# Fitting a minibinder to the RelE toxin

The binder covers a surface of strands and flanking helices on RelE, the toxin of the RelEB toxin-antitoxin system from Aquimarina. Two helices of this 86-residue minibinder lie across a mix of hydrophobic and polar side chains.

Target sequence: MQHYILNLATHAPMGYSRVMKTIVETSEFQKQASKLLSDDERHALINLLATSPCMGDVISGTGGFRKLRFARQDKGKSGGVRAIYFYYEEKELVLIAIVYAKGTQDNLSAAQKATLHQFATAIKGAK

Starting binder: MIRLVEARNYYFDEFFRRNREFREAYREFQRDFEKFFRLFFKDDDSEETKRERRRYARELAKSLERLIDIMEELNEKYREELEEER

Folding the sequences together gives this model.
């Protein structure tokens, strides 16, 4: 049974560096991940973000969204993927917004960054 | 971890099956994200589209906060159940 992820989030004392965060996948991430990643690769990406949410680089102008570069293992595909996500630190939660293949989108546009910033602002203000 | 948001996750499946409020919150969040995300890729700088992006961002933030609140309540309840079973 796969009980351990919830238990790790609830049983780890404050101060452990390996406390796993809660992952919330969006429908867009799920759709793109099913096309781009094997099940094993998706689980590895999720586990990496759950254990190391600060590994990705902060995307300027987005209010704190991050981009993580993630390698694929499939020999028939070149390059990796990029995951864009938001680490909601007060809730120990990572929202994975999208994933895309290297080269299909390079940089977020100013409008896209502003839209992400609006979401980050709304999250912080909803308290 | 993805277990909390996917139907195949054991805890997710139990919460999804047993808790109507969680199911409703999860579905509302996903619908709000889909609305927001369609506008994220829209190549349109009109003031109407900008207003829609702001509105949908606020709606998405509210449904996410509700989902988080419910997940926190259920996580606490489930932790108590595990401790009692030991």
């Amino acid at each position: 049974m796969q009980h351990y992820i919830l238990n790790l989030a609830t049983h780890a004392p404050m101060g452990y560096s390996r406390v796993m965060k809660t992952i919330v996948e969006t429908s867009e991430f799920q759709k793109q991940a099913s096309k781009l990643l094997s099940d094993d690769e998706r689980h590895a990406l999720i586990n990496l973000l759950a254990t190391s949410p600060c590994m990705g680089d902060v995307i300027s102008g987005t209010g704190g969204f991050r981009k993580l570069r993630f390698a694929r293992q499939d020999k028939g595909k070149s390059g990796g993927v990029r995951a864009i996500y938001f680490y909601y630190e007060e809730k120990e939660l990572v929202l994975i917004a999208i994933v895309y293949a290297k080269g299909t989108q390079d940089n977020l546009s100013a409008a896209q960054k502003a839209t992400l910033h609006q979401f980050a602002t709304a999250i912080k203000g909803a308290k | 971890m993805i277990r909390l948001v996917e139907a195949r996750n054991y805890y997710f499946d139990e919460f999804f099956r047993r808790n109507r409020e969680f199911r409703e919150a999860y579905r509302e969040f996903q619908r709000d994200f889909e609305k927001f995300f369609r506008l994220f890729f829209k190549d349109d700088d009109s003031e109407e589209t900008k207003r829609e992006r702001r509105r949908y961002a606020r709606e998405l933030a509210k449904s996410l906060e509700r989902l988080i609140d419910i997940m926190e309540e259920l996580n606490e309840k489930y932790r108590e159940e595990l401790e009692e079973e030991r």

Nothing here is measured in a laboratory: every structure and outcome is a computed prediction. Each candidate carries substitutions in the binder and is compared with the baseline, the best design so far.

## Met1→Ile, Tyr11→Ser and Glu65→Trp

Binder Met1 has no steady contact, Tyr11 grazes target Tyr4, and Glu65 hydrogen-bonds to target Tyr88. Do these substitutions undermine what the baseline does well? No, the candidate is predicted to keep pace, and the baseline stays.

Trp65 lies against target Tyr88, Lys91, Ile123 and Ala126 and bonds to the Ile123 backbone. Binder Ile68 loses Tyr88 and Lys91, so gains and losses may cancel.

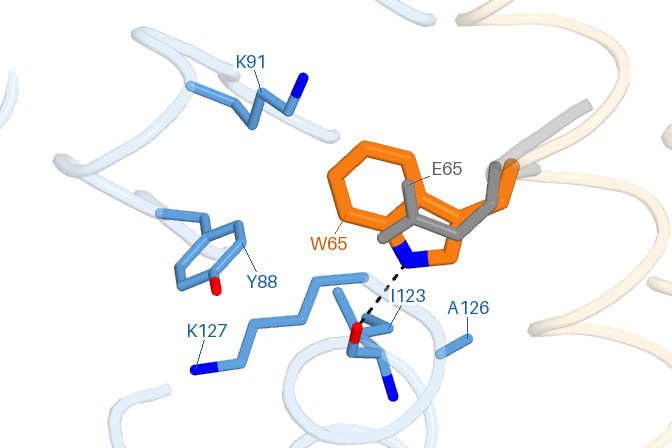
Glu65→Trp, with the old side chain gray, the new one orange, and target residues including Tyr88, Lys91 and Ile123 blue. The close-ups each come from a single predicted structure, whose polar contacts are dashed; the text follows the consensus of the predictions, so the two can differ.

## Tyr10→Gln

Tyr10, in a binder loop, rests on target Met1. Does glutamine improve complementarity? No, predicted binding is about the same, so tyrosine stays.

Gln10 finds no lasting partner, which suggests that the Met1 contact contributes little.

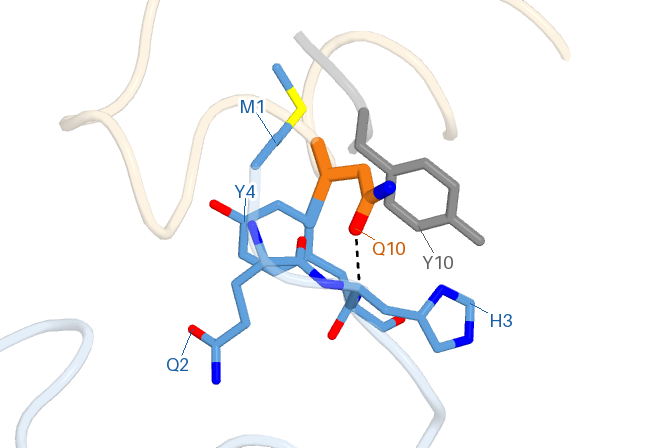
Tyr10→Gln near target Met1, Gln2, His3 and Tyr4.

## Tyr10→Ile and Ala57→Gly

Binder Tyr10 touches target Met1, while helical Ala57 meets target Gln118 and Phe119. Is this pair likely to strengthen binding? Yes, the prediction improves, and both substitutions enter the baseline.

Ile10 only brushes target Ile5, and Gly57 target Ala122. As the binder shifts, its Phe37 reaches target Leu116, Phe41 meets target Glu28, and Asp43 hydrogen-bonds to target Ser109. This resettling may explain the gain, though neither substitution is tested alone.

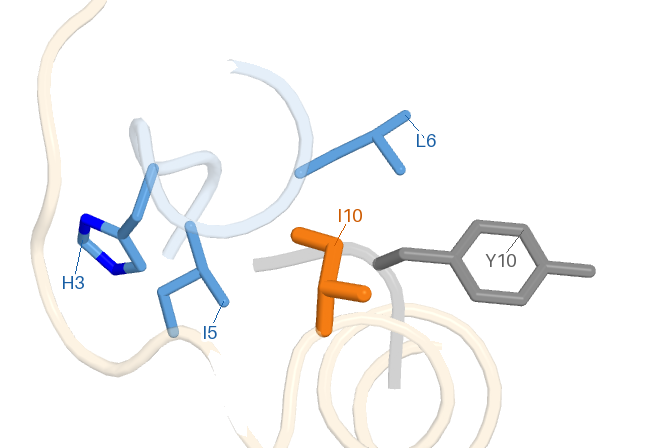
Tyr10→Ile near target His3, Ile5 and Leu6, with the old binder overlaid on the new pose.

## Phe40→Ile

Binder Phe40 nestles among target Ile98, Leu108, Gln112 and Leu116. With isoleucine, does the binder become less sticky? Yes, it is predicted to, and phenylalanine stays.

Ile40 touches target Thr115 and Leu116 and bonds through its backbone to Gln112, but misses Ile98 and Leu108. The shorter, branched side chain probably cannot span this hydrophobic patch.

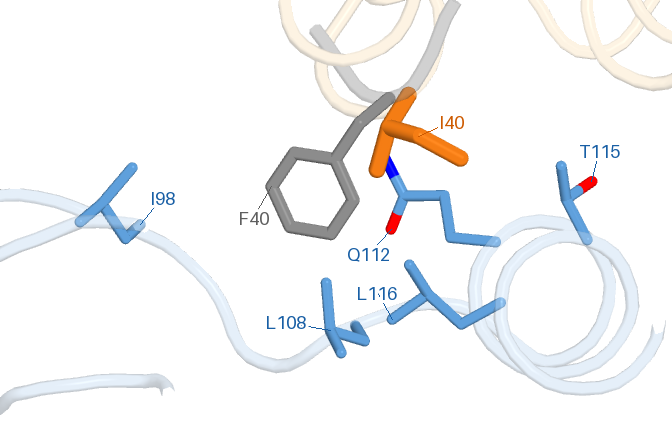
Phe40→Ile among target Ile98, Leu108, Gln112, Thr115 and Leu116.

## Val5→Leu, Phe22→Ile and Phe37→Leu

Binder Val5 touches target Ile46, Phe22 has no stable contact, and Phe37 sits on target Ala97 and Leu116. Is this candidate worse at binding? No, it is predicted to be better and becomes the baseline.

Leu37 meets target Glu28 and Ile98, Leu5 skims target Met20, and Ile22 remains unengaged. Binder Phe36 picks up target Leu116, and Arg53 gains target Ala111. The helices may fit more comfortably, but the credit belongs to the set.

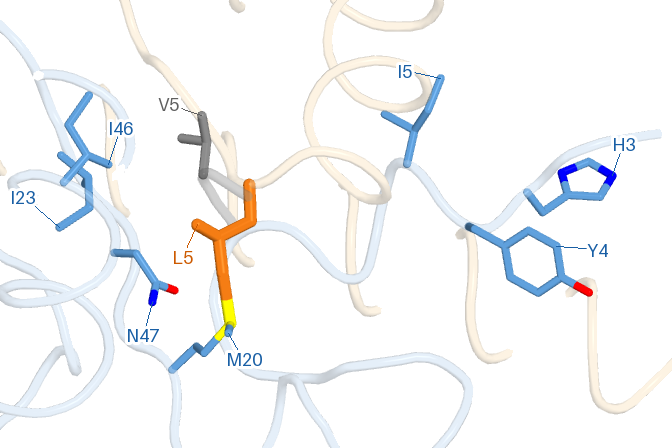
Val5→Leu near target Met20, Ile23 and Ile46.

## Leu4→Ala

Leu4, in a binder loop, has no steady hold on the target. Is alanine an upgrade? No, the prediction makes it more of a sidegrade, and it is not kept.

Ala4 also lacks a partner, which may be why trimming matters little, even though binder Gln30 gains contacts with target Thr26 and Ser27.

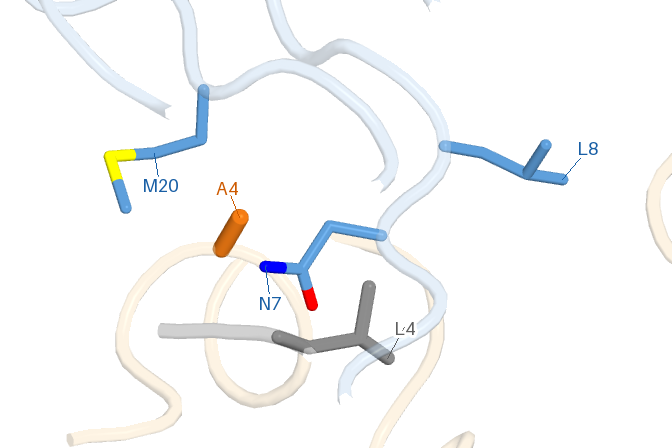
Leu4→Ala near target Asn7, Leu8 and Met20, with the old binder overlaid on the new pose.

## Leu5→Ile, Phe33→Tyr and Met71→Ile

Binder Phe33 covers target Thr26 and Ala97, Leu5 grazes target Met20, and Met71 brushes target Leu8 and Leu93. Do these substitutions undermine the baseline? Yes, predicted binding weakens, and they are dropped.

Tyr33 adds a hydrogen bond to the target's Ala97 backbone, Ile71 meets target Thr22, and Ile5 disengages. Binder Leu37 loses target Ile98 and Arg53 loses target Ala111, which may outweigh the additions.

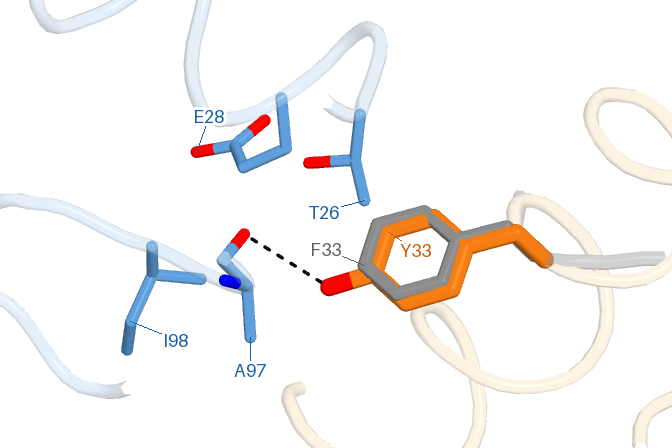
Phe33→Tyr beside target Thr26, Glu28, Ala97 and Ile98.

## Arg8→Glu and Asn75→Leu

Neither binder Arg8, in a loop, nor Asn75, in a helix, touches the target consistently. Does replacing them improve complementarity? No, computed binding is essentially unchanged, and the baseline stands.

Glu8 remains free, while Leu75 reaches target Leu8. That extra hydrophobic contact seems to offer little in this pairing.

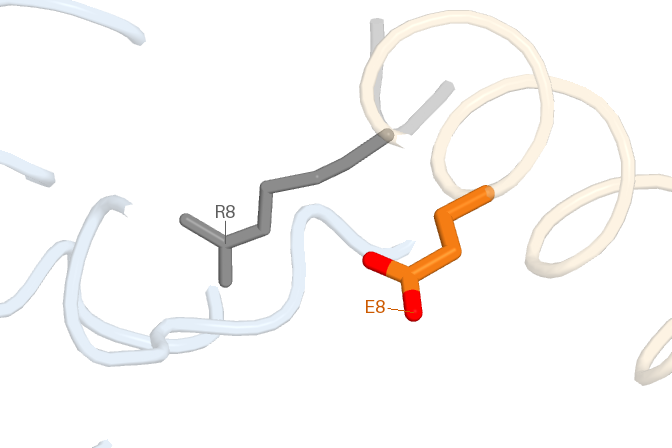
Arg8→Glu, with the old binder overlaid on the new pose and no target residue near enough to draw.

## Phe33→Arg and Leu64→Met

Binder Phe33 rests on target Thr26 and Ala97, and Leu64 on target Phe119. Is this pair likely to strengthen binding? No, it is predicted to weaken it greatly and is discarded.

The binder cannot be placed reliably, so no contacts can be read. Burying arginine's charge is a plausible cost, but Met64 may share the blame.

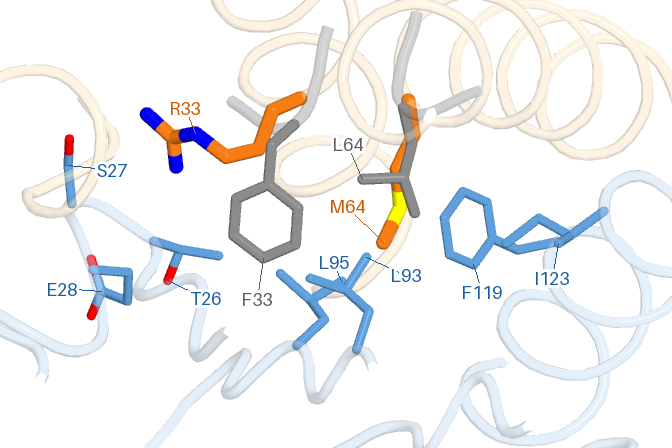
Phe33→Arg and Leu64→Met with target residues including Thr26, Leu95 and Phe119.

## Phe29→Trp

Binder Phe29 lies on the target's strand residues Val24 and Leu95. With tryptophan, does the binder become less sticky? Yes, according to the prediction, so Phe29 stays.

Trp29 keeps both partners and adds target Thr26, but binder Phe36 loses target Leu116 and Arg53 loses target Ala111. The larger ring may nudge the binder away from that target helix.

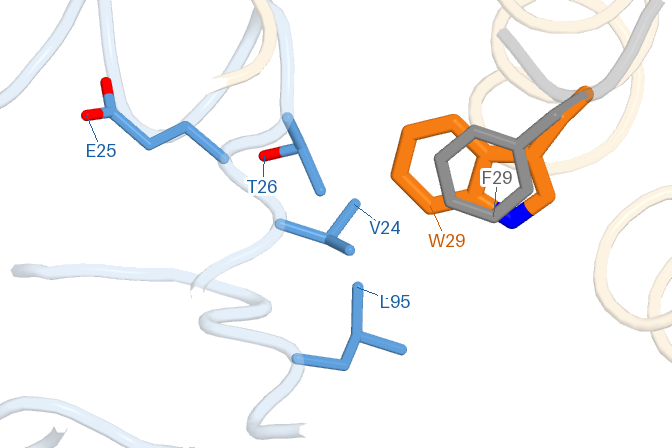
Phe29→Trp against target Val24, Glu25, Thr26 and Leu95.

## Phe33→Gln

The binder's Phe33 ring contacts target Thr26 and Ala97. Is the glutamine candidate worse at binding? No, it is predicted to be better, and Gln33 joins the baseline.

Gln33 keeps target Thr26 and hydrogen-bonds to both the backbone and side chain of Ser27. Binder Phe41 also settles onto target Glu28 and Ile98. A neutral amide probably suits this polar spot because it satisfies groups that a phenyl ring cannot.

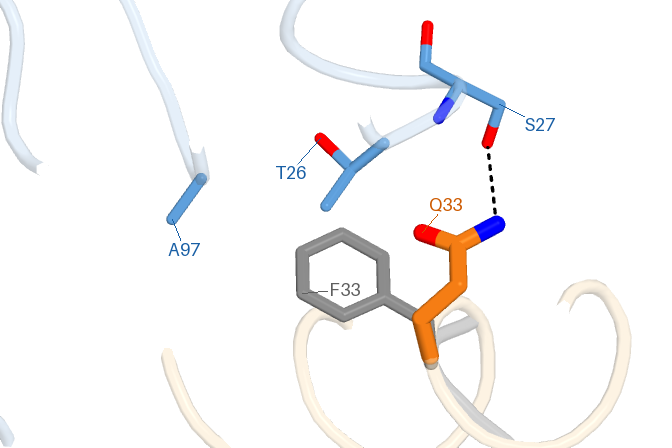
Phe33→Gln beside target Thr26, Ser27 and Ala97.

## Gln33→Trp

Binder Gln33 now touches target Thr26 and bonds to Ser27. Is tryptophan an upgrade? No, it is a predicted downgrade, and glutamine stays.

Trp33 lies on target Thr26 and Ala97, as phenylalanine does. The bonds from this position to Ser27 vanish, and binder Phe41 leaves target Glu28 and Ile98, supporting the idea that these interactions matter more than bulk.

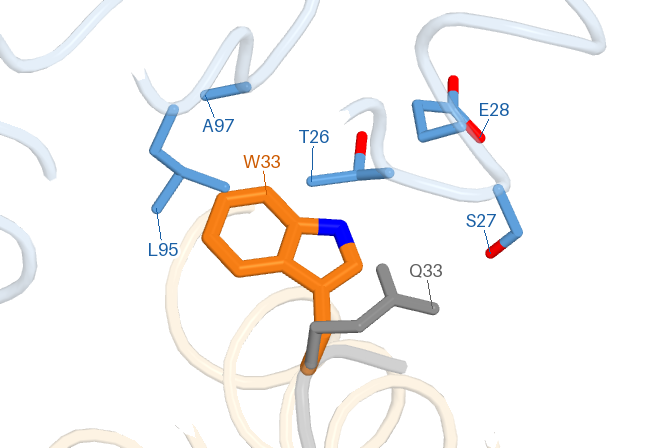
Gln33→Trp near target Thr26, Ser27 and Ala97.

## Phe40→Met

Binder Phe40 still spans target Ile98, Leu108, Gln112 and Leu116. Does methionine undermine that fit? Yes, modelled binding weakens, and the baseline holds.

Met40 touches target Gln112, Thr115 and Leu116 but, like isoleucine, misses Ile98 and Leu108. Binder Gln33 and Glu34 also lose bonds to the target's Ser27 side chain. Hydrophobicity alone appears insufficient without the ring's breadth.

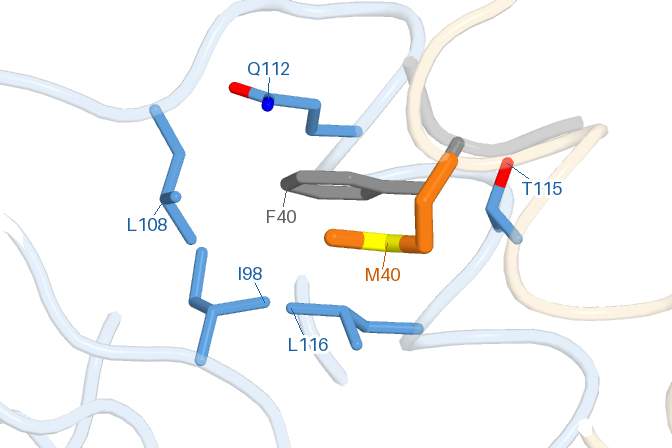
Phe40→Met among target Ile98, Leu108, Gln112, Thr115 and Leu116.

## Arg8→Gly, Gln33→Trp and Ile68→Ala

In this baseline, binder Arg8 hydrogen-bonds to target Asn47, Gln33 bonds to target Ser27, and Ile68 sits among target Tyr88, Lys91 and Leu93. Do the substitutions improve complementarity? No, predicted binding worsens, and none is kept.

Gly8 loses contact, Trp33 trades target Ser27 for Ala97, and Ala68 retains only target Lys91. Trp33 is unfavorable by itself, so the cost of the other two is uncertain.

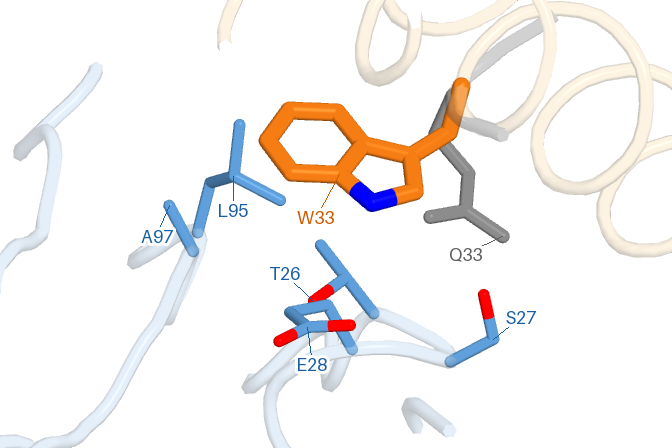
Gln33→Trp with target Thr26, Ser27, Glu28, Leu95 and Ala97.

## Leu5→Val

Binder Leu5 now only skims target Thr22, Ile23 and Val24. Is a return to valine likely to strengthen binding? No, it is predicted to be about neutral, so leucine stays.

Val5 brushes target Met20 and Lys21 instead. Neither side chain packs firmly, which probably explains the tolerance.

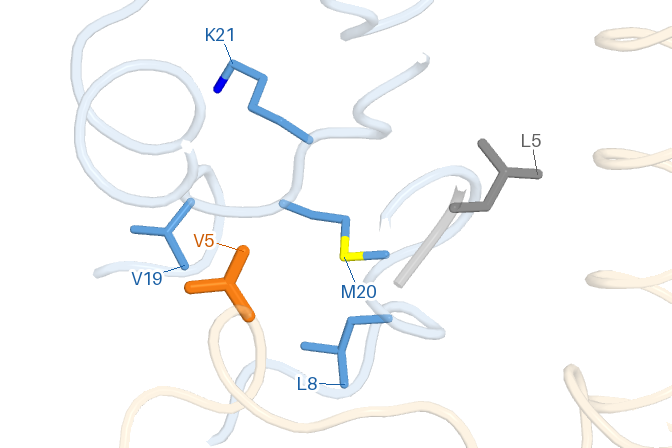
Leu5→Val near target Met20 and Lys21, with the old binder overlaid on the new pose.

## Leu4→Glu, Gln33→Tyr and Phe36→Val

Binder Leu4 now touches target Glu25, Gln33 bonds to target Ser27, and Phe36 covers target Thr115, Leu116 and Phe119. Is this candidate less sticky? Yes, it is computed to be, and it is set aside.

Glu4 has no steady partner, Tyr33 rests on target Thr26 and Ala97 without bonding to Ser27, and Val36 reaches only target Phe119. Lost hydrogen bonds and thinner packing may both contribute.

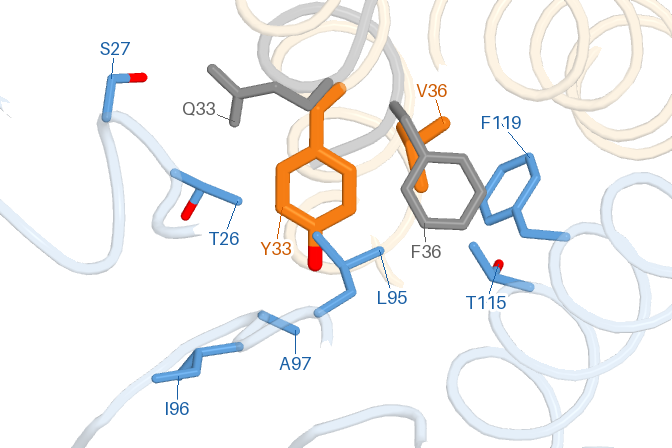
Gln33→Tyr and Phe36→Val near target Thr26, Ser27, Ala97, Thr115 and Phe119.

## Phe41→His

Binder Phe41 leans on target Glu28 and Ile98. Is the histidine candidate worse at binding? No, it is predicted to be equivalent, and the baseline is retained.

His41 gives up target Ile98 but stays against Glu28 and hydrogen-bonds to it. The polar gain may balance the hydrophobic loss.

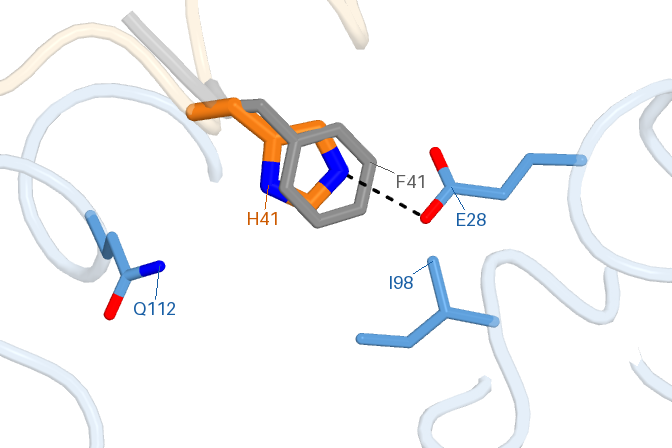
Phe41→His beside target Glu28, Ile98 and Gln112.

## Arg54→Lys

Arg54, on a binder helix, lies against target Gln118. Is lysine an upgrade? No, it is a predicted sidegrade, and arginine stays.

Lys54 keeps the positive charge but only grazes Gln118, suggesting that close packing here is dispensable.

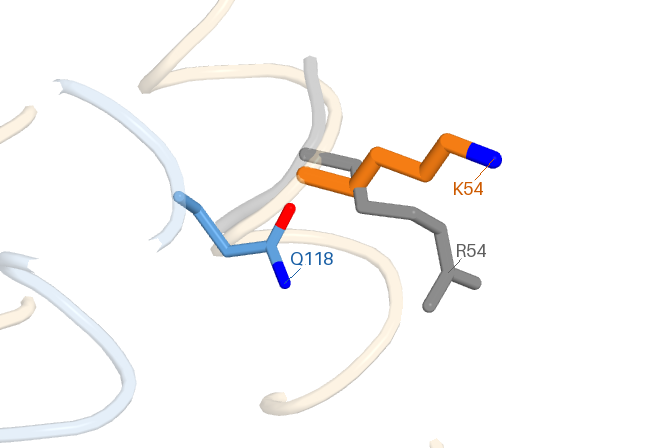
Arg54→Lys beside target Gln118.

## Arg3→Lys, Phe41→His and Ala61→Phe

Binder Arg3 forms a salt bridge with target Asp39, close to the like charge of target Arg42. Phe41 touches target Glu28 and Ile98, and Ala61 tucks against target Phe119, Ala122 and Ile123. Do these substitutions undermine the baseline? Yes, predicted binding falls sharply, and they are dropped.

Lys3 loses the bridge, His41 again bonds to target Glu28, and Phe61 adds target Tyr88 and Ala126. Binder Glu34 loses its bond to target Ser27, and Asp43 leaves target Ser109 and Gln112. Since His41 alone is neutral, the likelier causes are a ring wedged between the helices, the lost bridge, or both.

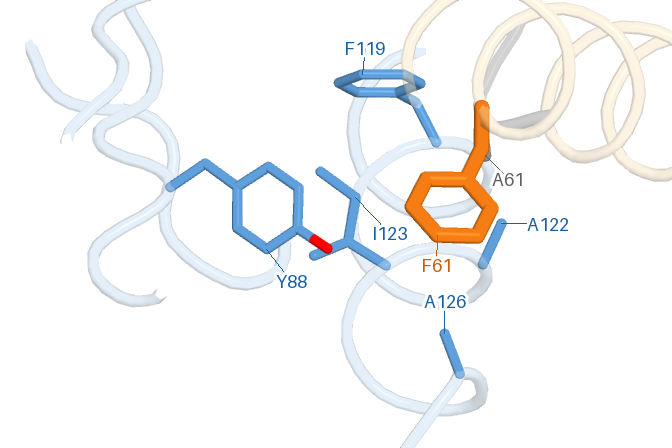
Ala61→Phe among target Tyr88, Phe119, Ala122, Ile123 and Ala126.

## The resulting design

The best design overall is the Phe33→Gln candidate, which also carries Val5→Leu, Tyr10→Ile, Phe22→Ile, Phe37→Leu and Ala57→Gly. It is predicted to bind far better than the starting design, and its interface is modelled with confidence.

Final binder: MIRLLEARNIYFDEFFRRNREIREAYREFQRDQEKFLRLFFKDDDSEETKRERRRYGRELAKSLERLIDIMEELNEKYREELEEER

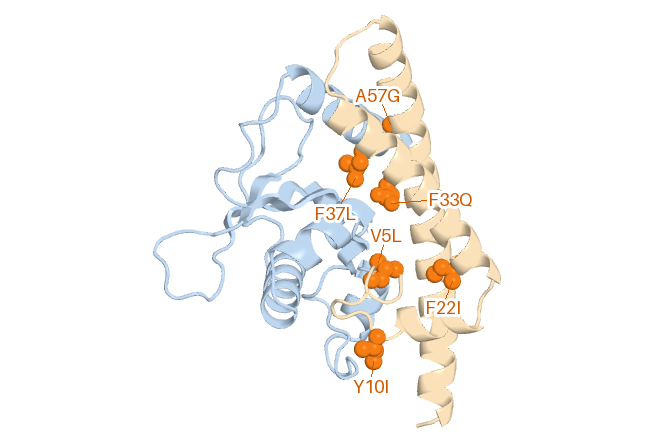
The whole final complex, with the target pale blue, the binder pale orange, and side chains that differ from the start as orange spheres.

## What this target wants from a binder

The predictions favor a hydrophobic core with closely matched shapes. Binder position 40 prefers phenylalanine, which reaches target Ile98 and Leu108 where isoleucine and methionine do not. Position 29 prefers phenylalanine to tryptophan over target Val24 and Leu95. Binder Phe36, Leu60, Ala61 and Leu64 gather around target Phe119, and Ile68 covers target Tyr88 and Leu93, though their individual contributions are not isolated. Likewise, the smaller Leu37 and Gly57 are favored only as parts of combined substitutions.

Beside that core, the predictions favor glutamine at binder position 33, hydrogen-bonded to target Ser27. The best design also pairs binder Glu34 with target Ser27, Asp43 with target Ser109, Glu65 with target Tyr88, and Glu72 with target Lys91. Binder positions 4, 5, 10, 41 and 54 tolerate the single substitutions tried there.

The predictions argue against aromatic rings at position 33, removing the ring at 40 and enlarging it at 29. Arginine at 33, a bulky residue at 61 and smaller ones at 36 or 68 are suspect, on evidence from combinations only. Nearly every candidate shifts the binder's pose, so a new contact has to be weighed against what it displaces elsewhere.